# Fitting a nanobody to an HdeA/HdeB family protein

The target is an HdeA/HdeB family protein from Roseobacteraceae. The site is a largely helical surface bordered by loops, and the binder is a nanobody that meets it with both framework residues and complementarity-determining regions (CDRs).

Target sequence: MRNLTIASCLSLVVLSSPVFADKAEECQLQADIVTRATELRIERNSQKKTLEIMTSGEDEAVAEAYIGAVPAIVDWIYTLKRKELKQEVGPGESYYSSCVAQ

Starting nanobody: EVQLLESGGGLVQPGGSLRLSCAASGFTFSDYGMSWVRQAPGKGPEWVSGISKDGSRTYYADSVKGRFTISRDNSKNTLYLQMNSLRAEDTAVYYCARALLPGGPGPGSFGYRGQGTLVTVSS

Modelled complex:
């Protein structure tokens, strides 16, 4: 099979070392979590309820690799003032911009 | 230039303990939260633990709660991870990471991780 090729595909999947996403993708995954916590807080969920939702394993905004970081992000979002949450450029977008600029 | 240097990894039997250190330079260490991220062979990265800039708040992934303790010494610009009751599934390269923003959460920024230190838990 000509694919010398096939071997290359194989390496991507299983023991492939590059398991880190590229910078923009990692920044977006983290920013999605920030945005989700912001949305839930704007909807007036308690911090405890937000944490329960986002760590349930059923919240599609939270990539599995980052479920462990949710408590820290939620803590931070719940310290912000309401005007900071409701800005047109919200905390998630600001997080993303700062992340990619690094 | 931000520099982070992990140390303290090694080979240990299940049930054993290790203490990892991370020496920081190139930024005001006490202004930033810090975290530990690990990557097991062939797996994606996993956030392990985080600590606020003054150490007053600590956070742990469920997989390590009760076994691992994060701490920092701002006078020495050093972050620590005490790992107890180690298990085979703790085998990974451990990276320390600085939070993206001053005072913000520390899930580990993409460009602010060290080179890592290998922890192998095996009989």
């Amino acid at each position: 099979m000509r694919n010398l090729t096939i071997a290359s595909c194989l390496s991507l999947v299983v023991l492939s070392s590059p398991v880190f996403a590229d910078k923009a993708e990692e920044c977006q995954l983290q920013a999605d979590i920030v945005t989700r916590a912001t949305e839930l807080r704007i909807e007036r969920n308690s911090q405890k309820k937000t944490l329960e939702i986002m760590t349930s394993g059923e919240d599609e905004a939270v990539a599995e690799a980052y479920i462990g970081a949710v408590p820290a992000i939620v803590d931070w979002i719940y310290t912000l003032k309401r005007k900071e949450l409701k800005q047109e450029v919200g905390p998630g977008e600001s997080y993303y911009s700062s992340c990619v600029a690094q | 230039e931000v520099q982070l240097l992990e140390s303290g990894g090694g080979l240990v039997q299940p049930g054993g303990s290790l203490r990892l250190s991370c020496a920081a330079s190139g930024f005001t260490f006490s202004d930033y939260g810090m975290s530990w991220v690990r990557q097991a062979p062939g797996k994606g990265p996993e956030w392990v633990s985080g600590i606020s800039k003054d150490g007053s708040r600590t956070y742990y992934a469920d997989s390590v709660k009760g076994r691992f303790t994060i701490s920092r010494d701002n006078s020495k610009n050093t972050l620590y991870l005490q790992m107890n009751s180690l298990r085979a599934e703790d085998t990974a390269v451990y990276y320390c990471a600085r939070a993206l923003l001053p005072g913000g959460p520390g899930p580990g920024s993409f460009g602010y991780r060290g080179q890592g230190t290998l922890v192998t838990v095996s009989s």

All structures and binding effects here are computed predictions, not experimental measurements. Residues are numbered sequentially along each chain, without an antibody numbering scheme. Each step mutates the best design so far and is judged against it.

## The CDR2 contact and the CDR3 loop

What happens with leucine in place of the binder's Tyr59 and tryptophan in place of its Phe110? The pair is predicted to impair binding severely. Tyr59, in CDR2, rests against target Pro71, Ala72 and Asp75 and hydrogen-bonds to the aspartate, while Phe110, in CDR3, lies against target Glu26. The variant cannot be placed reliably on the target, and neither mutation can be blamed alone.

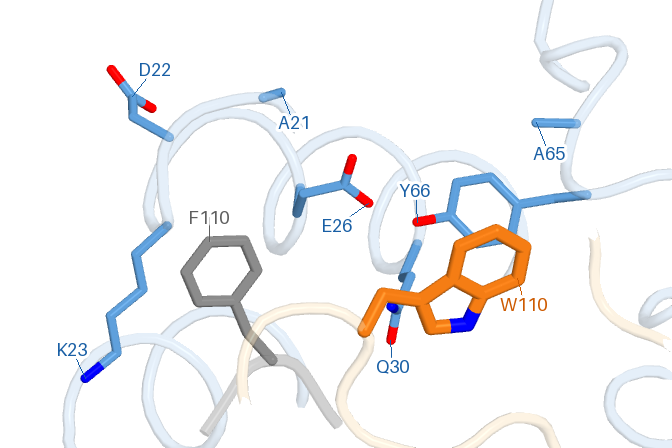
Tryptophan in place of Phe110, overlaid on the earlier pose near target Lys23, Glu26 and Tyr66, with the old side chain gray, the new one orange and target residues blue. Each close-up shows one of several predicted models, with close polar atoms joined by dashes; the description keeps to bonds found in a majority of the models.

How does methionine in place of Tyr59 fare by itself? It is computed to be strongly unfavorable, and no dependable binding geometry emerges. Methionine is hydrophobic but has neither ring nor hydroxyl, which suggests that greasy bulk cannot replace tyrosine's fit against target Pro71 and Asp75.

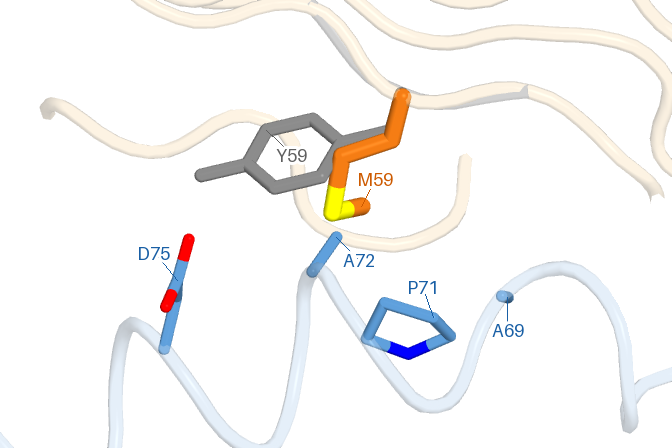
Methionine in place of Tyr59, overlaid on the earlier pose beside target Pro71, Ala72 and Asp75.

What about arginine in place of Tyr59? The predicted effect is negative. Arginine could in principle pair with target Asp75, but the modelled complex is too uncertain to show this. The binder's Arg57 already forms a salt bridge there, so another positive charge may offer little in exchange for the ring.

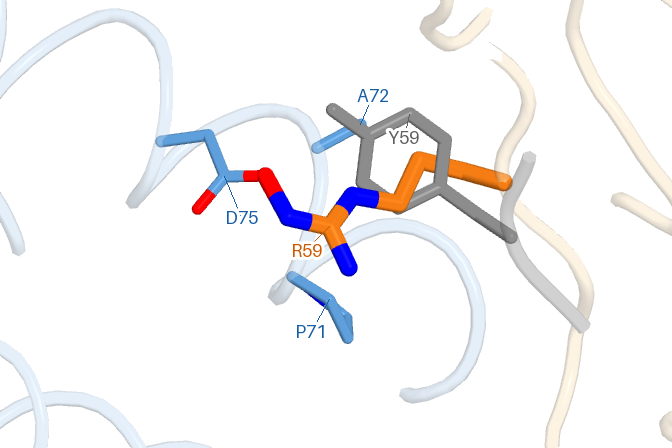
Arginine in place of Tyr59, with target Pro71, Ala72 and Asp75.

What follows from serine in place of Tyr59 together with glutamine in place of Pro107? This variant is inferior by the score, and its placement is unresolved. Serine keeps a hydroxyl but probably lacks the reach to use it as tyrosine does. Pro107, in CDR3, only grazes target Gln30, Ala69 and Tyr95 beforehand, and its share of the loss is unknown.

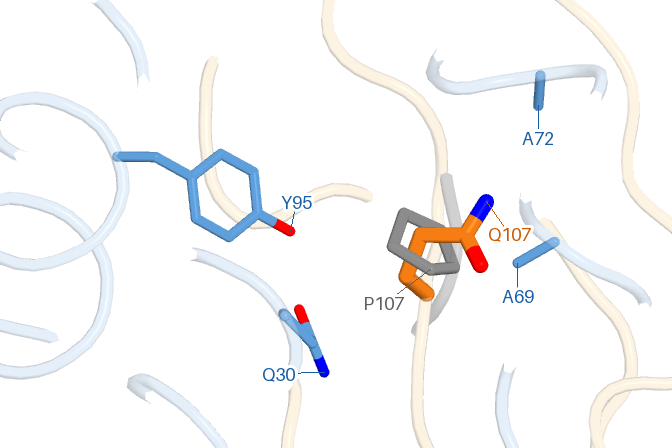
Glutamine in place of Pro107, overlaid on the earlier pose near target Gln30, Ala69 and Tyr95.

How does CDR3 respond to aspartate in place of Leu100? The mutation is predicted to weaken binding. Leucine nestles against target Tyr95, Cys99 and Gln102, whereas the variant has no trustworthy docked structure. A likely reason is the cost of stripping water from a charged group beside an aromatic ring and a cysteine.

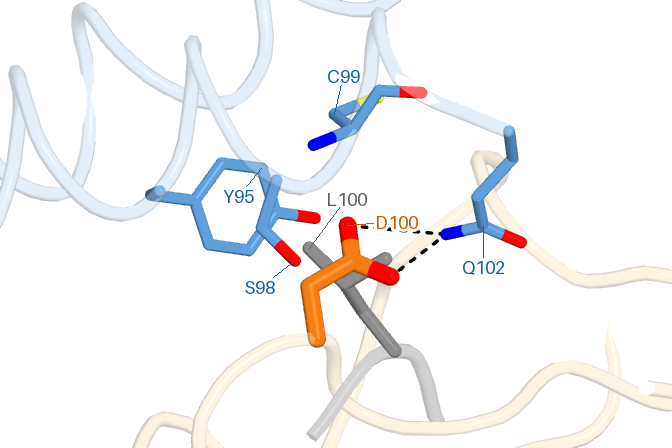
Aspartate in place of Leu100, with target Tyr95, Ser98, Cys99 and Gln102.

What does proline in place of Gly103 do? It is computed to be highly unfavorable. This CDR3 glycine merely brushes target Trp76, so its contacts do not explain the loss, and the variant's position is uncertain. The loop may need a backbone shape that proline cannot adopt.

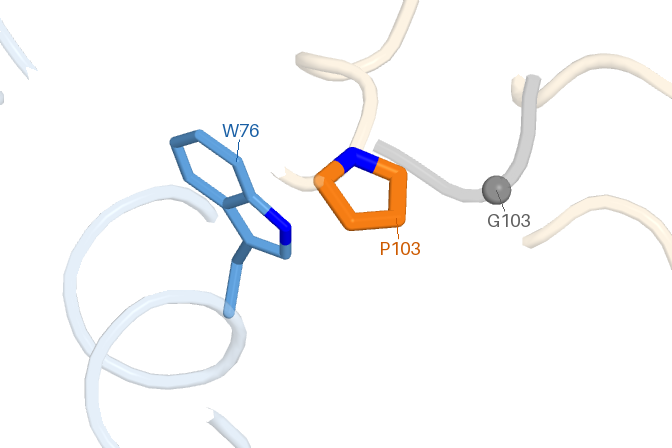
Proline in place of Gly103, overlaid on the earlier pose next to target Trp76.

And asparagine in place of Pro107, on its own? It is predicted to impair binding. Proline's light contact with target Gln30, Ala69 and Tyr95 gives way to a complex that cannot be modelled with confidence. A small polar side chain may suit this partly nonpolar patch poorly.

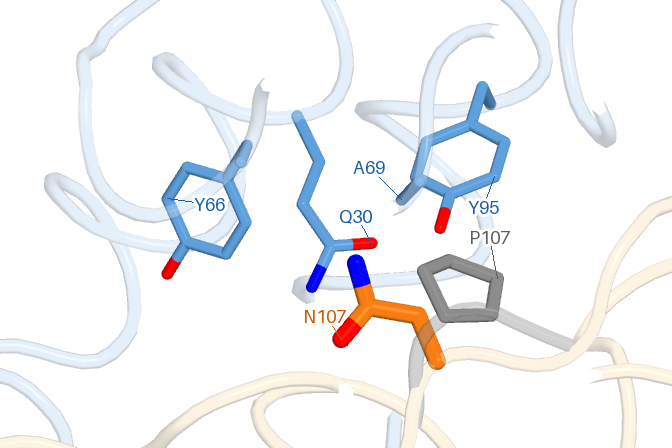
Asparagine in place of Pro107, with target Gln30, Tyr66, Ala69 and Tyr95.

What is the result of glutamate in place of both Tyr59 and Phe110? The predicted effect is strongly negative, with no reliable arrangement of the chains. The original rings lie against target Asp75 and Glu26, respectively, so charge repulsion is plausible at either position, though this step cannot separate them.

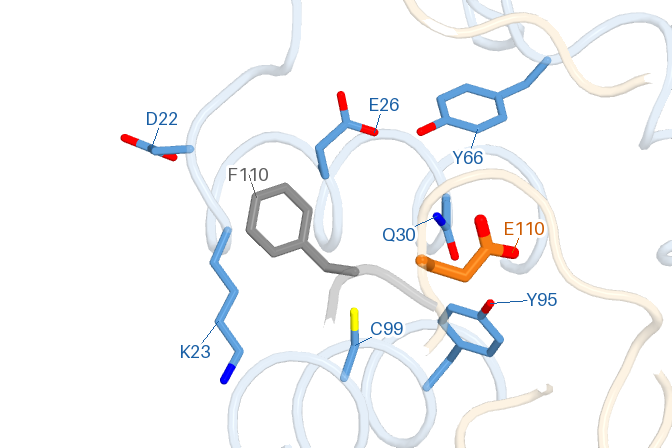
Glutamate in place of Phe110, overlaid on the earlier pose near target Asp22, Lys23 and Glu26.

## Along the helix bearing target Ala72 and Trp76

How does tryptophan in place of Pro105 compare? Predicted binding is essentially unchanged, and the mutation is not kept. Either residue at this CDR3 position touches target Ala72, Ile73 and Trp76. The binder's Pro107 also settles against target Gln30 and Tyr66 in the variant, to no net benefit. There seems to be room for bulk here, but little reward.

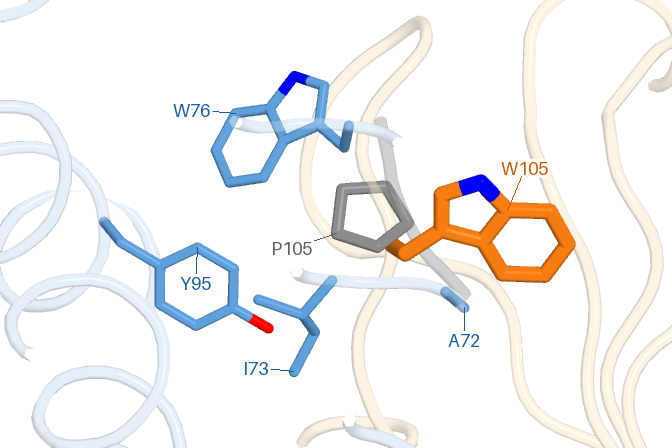
Tryptophan in place of Pro105, with target Ala72, Ile73 and Trp76.

What comes of alanine in place of Tyr59? The variant is far inferior by the score and has no well-defined position on the target. A methyl group presumably covers little of target Pro71 and Ala72, and it cannot hydrogen-bond to Asp75. The starting nanobody remains the best design so far.

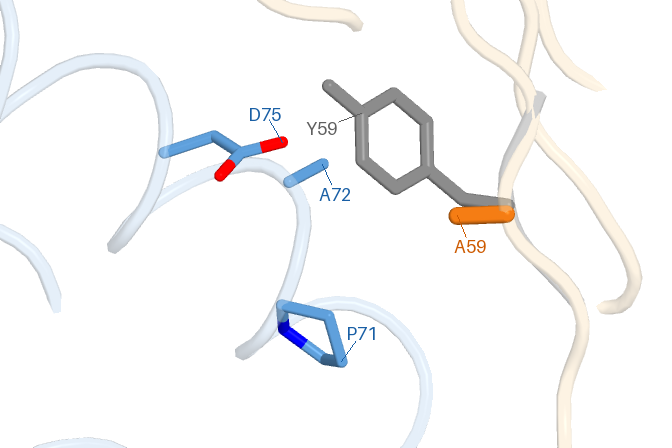
Alanine in place of Tyr59, overlaid on the earlier pose beside target Pro71, Ala72 and Asp75.

## Around the target's C-terminal helix

What happens with valine in place of Leu100? It is predicted to strengthen binding greatly and is carried forward. Valine keeps leucine's contacts with target Tyr95 and Cys99, adds Ser98, and engages Gln102 through a backbone hydrogen bond. Elsewhere, the binder's framework Arg113 gains a salt bridge to target Glu26. The shorter, still nonpolar side chain may let the loop seat more closely.

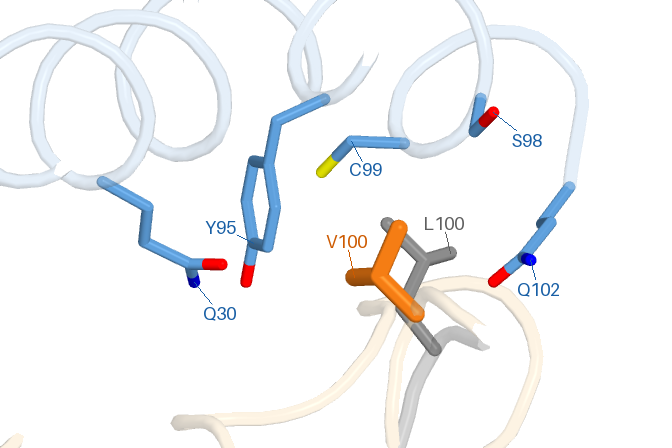
Valine in place of Leu100, with target Tyr95, Ser98, Cys99 and Gln102.

On this new background, what do threonine in place of Tyr59 and alanine in place of Gly108 do? Together they are computed to be very unfavorable, leaving no credible model of the complex. Gly108, in CDR3, only skims target Tyr95 at this stage. Losing the tyrosine's contacts with target Pro71, Ala72 and Asp75 could be explanation enough, so the alanine's effect stays unknown.

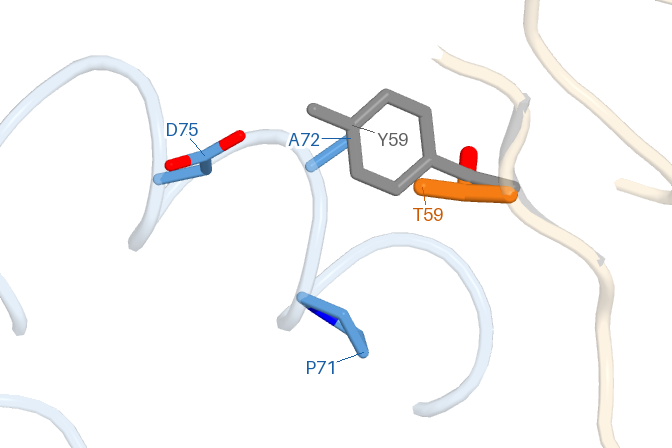
Threonine in place of Tyr59, overlaid on the earlier pose beside target Pro71, Ala72 and Asp75.

How about tyrosine in place of Val100 with phenylalanine in place of Gly111? The combination is predicted to weaken binding. Tyr100 retains target Tyr95, Cys99 and the backbone hydrogen bond to Gln102, but loses Ser98. Phe111 reaches target Val19 and Lys23, where glycine had only faint contact with Gln102. The nanobody shifts: its Arg98 gains a hydrogen bond to target Gln102, while its Arg113 loses the salt bridge to Glu26. Added bulk at either position may disturb the fit by more than the new contacts repay.

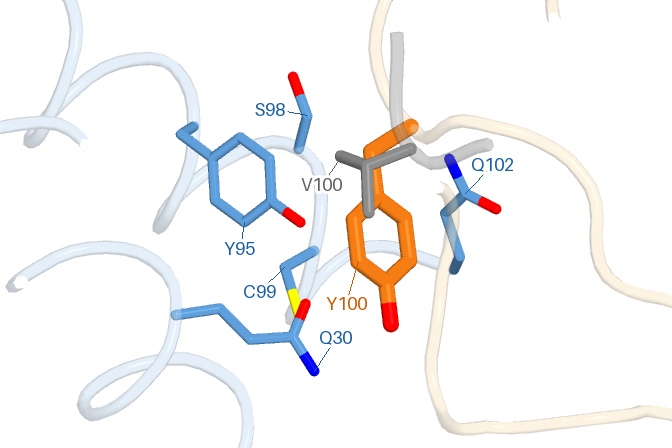
Tyrosine in place of Val100, with target Tyr95, Ser98, Cys99 and Gln102.

What results from phenylalanine in place of Leu101 and isoleucine in place of Pro107? The pair is predicted to improve binding, and both mutations join Val100 in the best design so far. Leu101 leans on target Trp76, whereas phenylalanine spans Trp76 and Tyr95. Pro107 has no persistent contact by now, but isoleucine fits against target Gln30, Ile73 and Tyr95. Fuller coverage of nonpolar surface probably helps, although the credit cannot be divided.

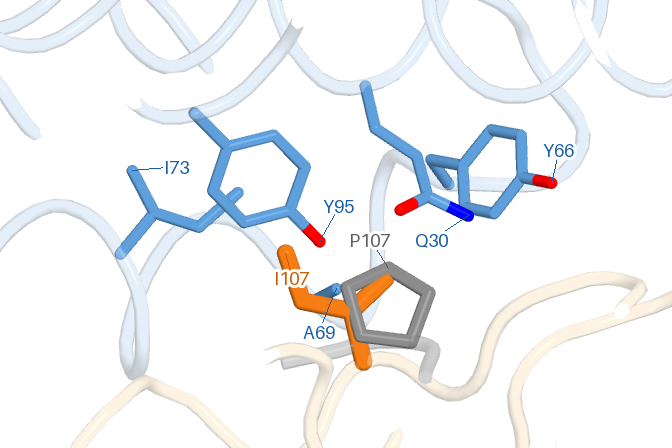
Isoleucine in place of Pro107, with target Gln30, Tyr66, Ile73 and Tyr95.

What does arginine in place of the new Phe101 bring? The predicted effect is negative, so phenylalanine stays. Arginine hydrogen-bonds to target Ser94 and touches Ser98, but gives up Trp76 and Tyr95. Contact with those rings appears to be worth more than the polar bond.

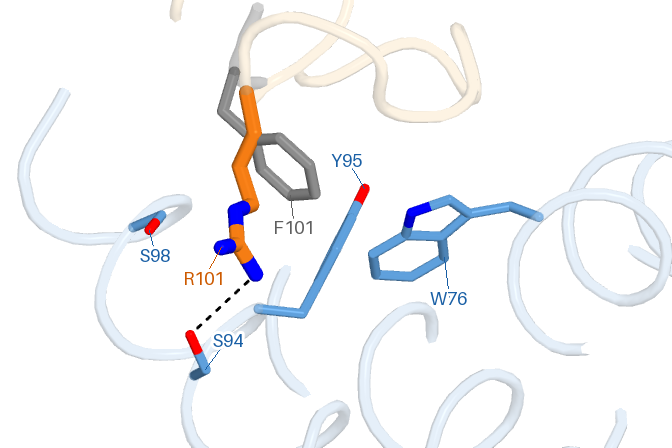
Arginine in place of Phe101, with target Trp76, Ser94, Tyr95 and Ser98.

## The helix bearing target Glu26

How does proline in place of Phe110 fare? The variant is far superior by the score, and the mutation is kept. Phenylalanine lies against target Glu26, while proline meets Lys23, Glu26, Cys27 and Cys99. The binder's framework Trp47 also gains contact with target Tyr66. The compact ring may sit closer to the helices, and it may also steady CDR3.

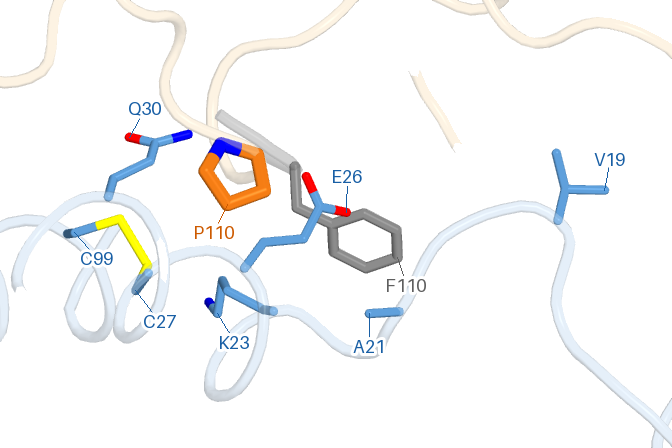
Proline in place of Phe110, with target Lys23, Glu26, Cys27 and Cys99.

## The whole interface

The best design overall has valine in place of Leu100, phenylalanine in place of Leu101, isoleucine in place of Pro107 and proline in place of Phe110. Its modelled interface is confident, and it is predicted to bind far better than the starting nanobody.

Final nanobody: EVQLLESGGGLVQPGGSLRLSCAASGFTFSDYGMSWVRQAPGKGPEWVSGISKDGSRTYYADSVKGRFTISRDNSKNTLYLQMNSLRAEDTAVYYCARAVFPGGPGIGSPGYRGQGTLVTVSS

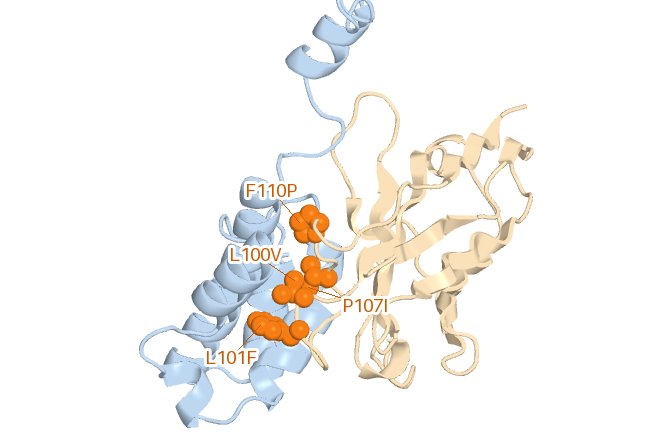
The final complex, with the target pale blue, the binder pale orange and the side chains that differ from the start as orange spheres.

In CDR2, the predictions favor keeping Tyr59 against target Pro71, Ala72 and Asp75, beside the salt bridge from Arg57. Every variant lacking that tyrosine fares worse. In the framework, which these steps leave untested, Val37, Gln39, Pro45, Arg113 and the binder's own Tyr95 gather around target Phe20. Arg113 also pairs with target Glu26, and Trp47 lies along target Ala65, Tyr66, Gly68 and Ala69.

In CDR3, the predictions favor nonpolar side chains sized to their surroundings. The clearest cases are compact: valine at 100 against the target's C-terminal helix, and proline at 110 against target Glu26 and the nearby cysteines. An aromatic ring at 101, facing target Trp76 and Tyr95, and a branched hydrophobic residue at 107 are favored as a pair. Position 105 accepts proline or tryptophan about equally.

The predictions argue against aspartate at 100, arginine at 101, proline at 103 and asparagine at 107. Less certainly, because they appear only in paired mutations, they also discourage large rings at 100 and 111, and tryptophan or glutamate at 110.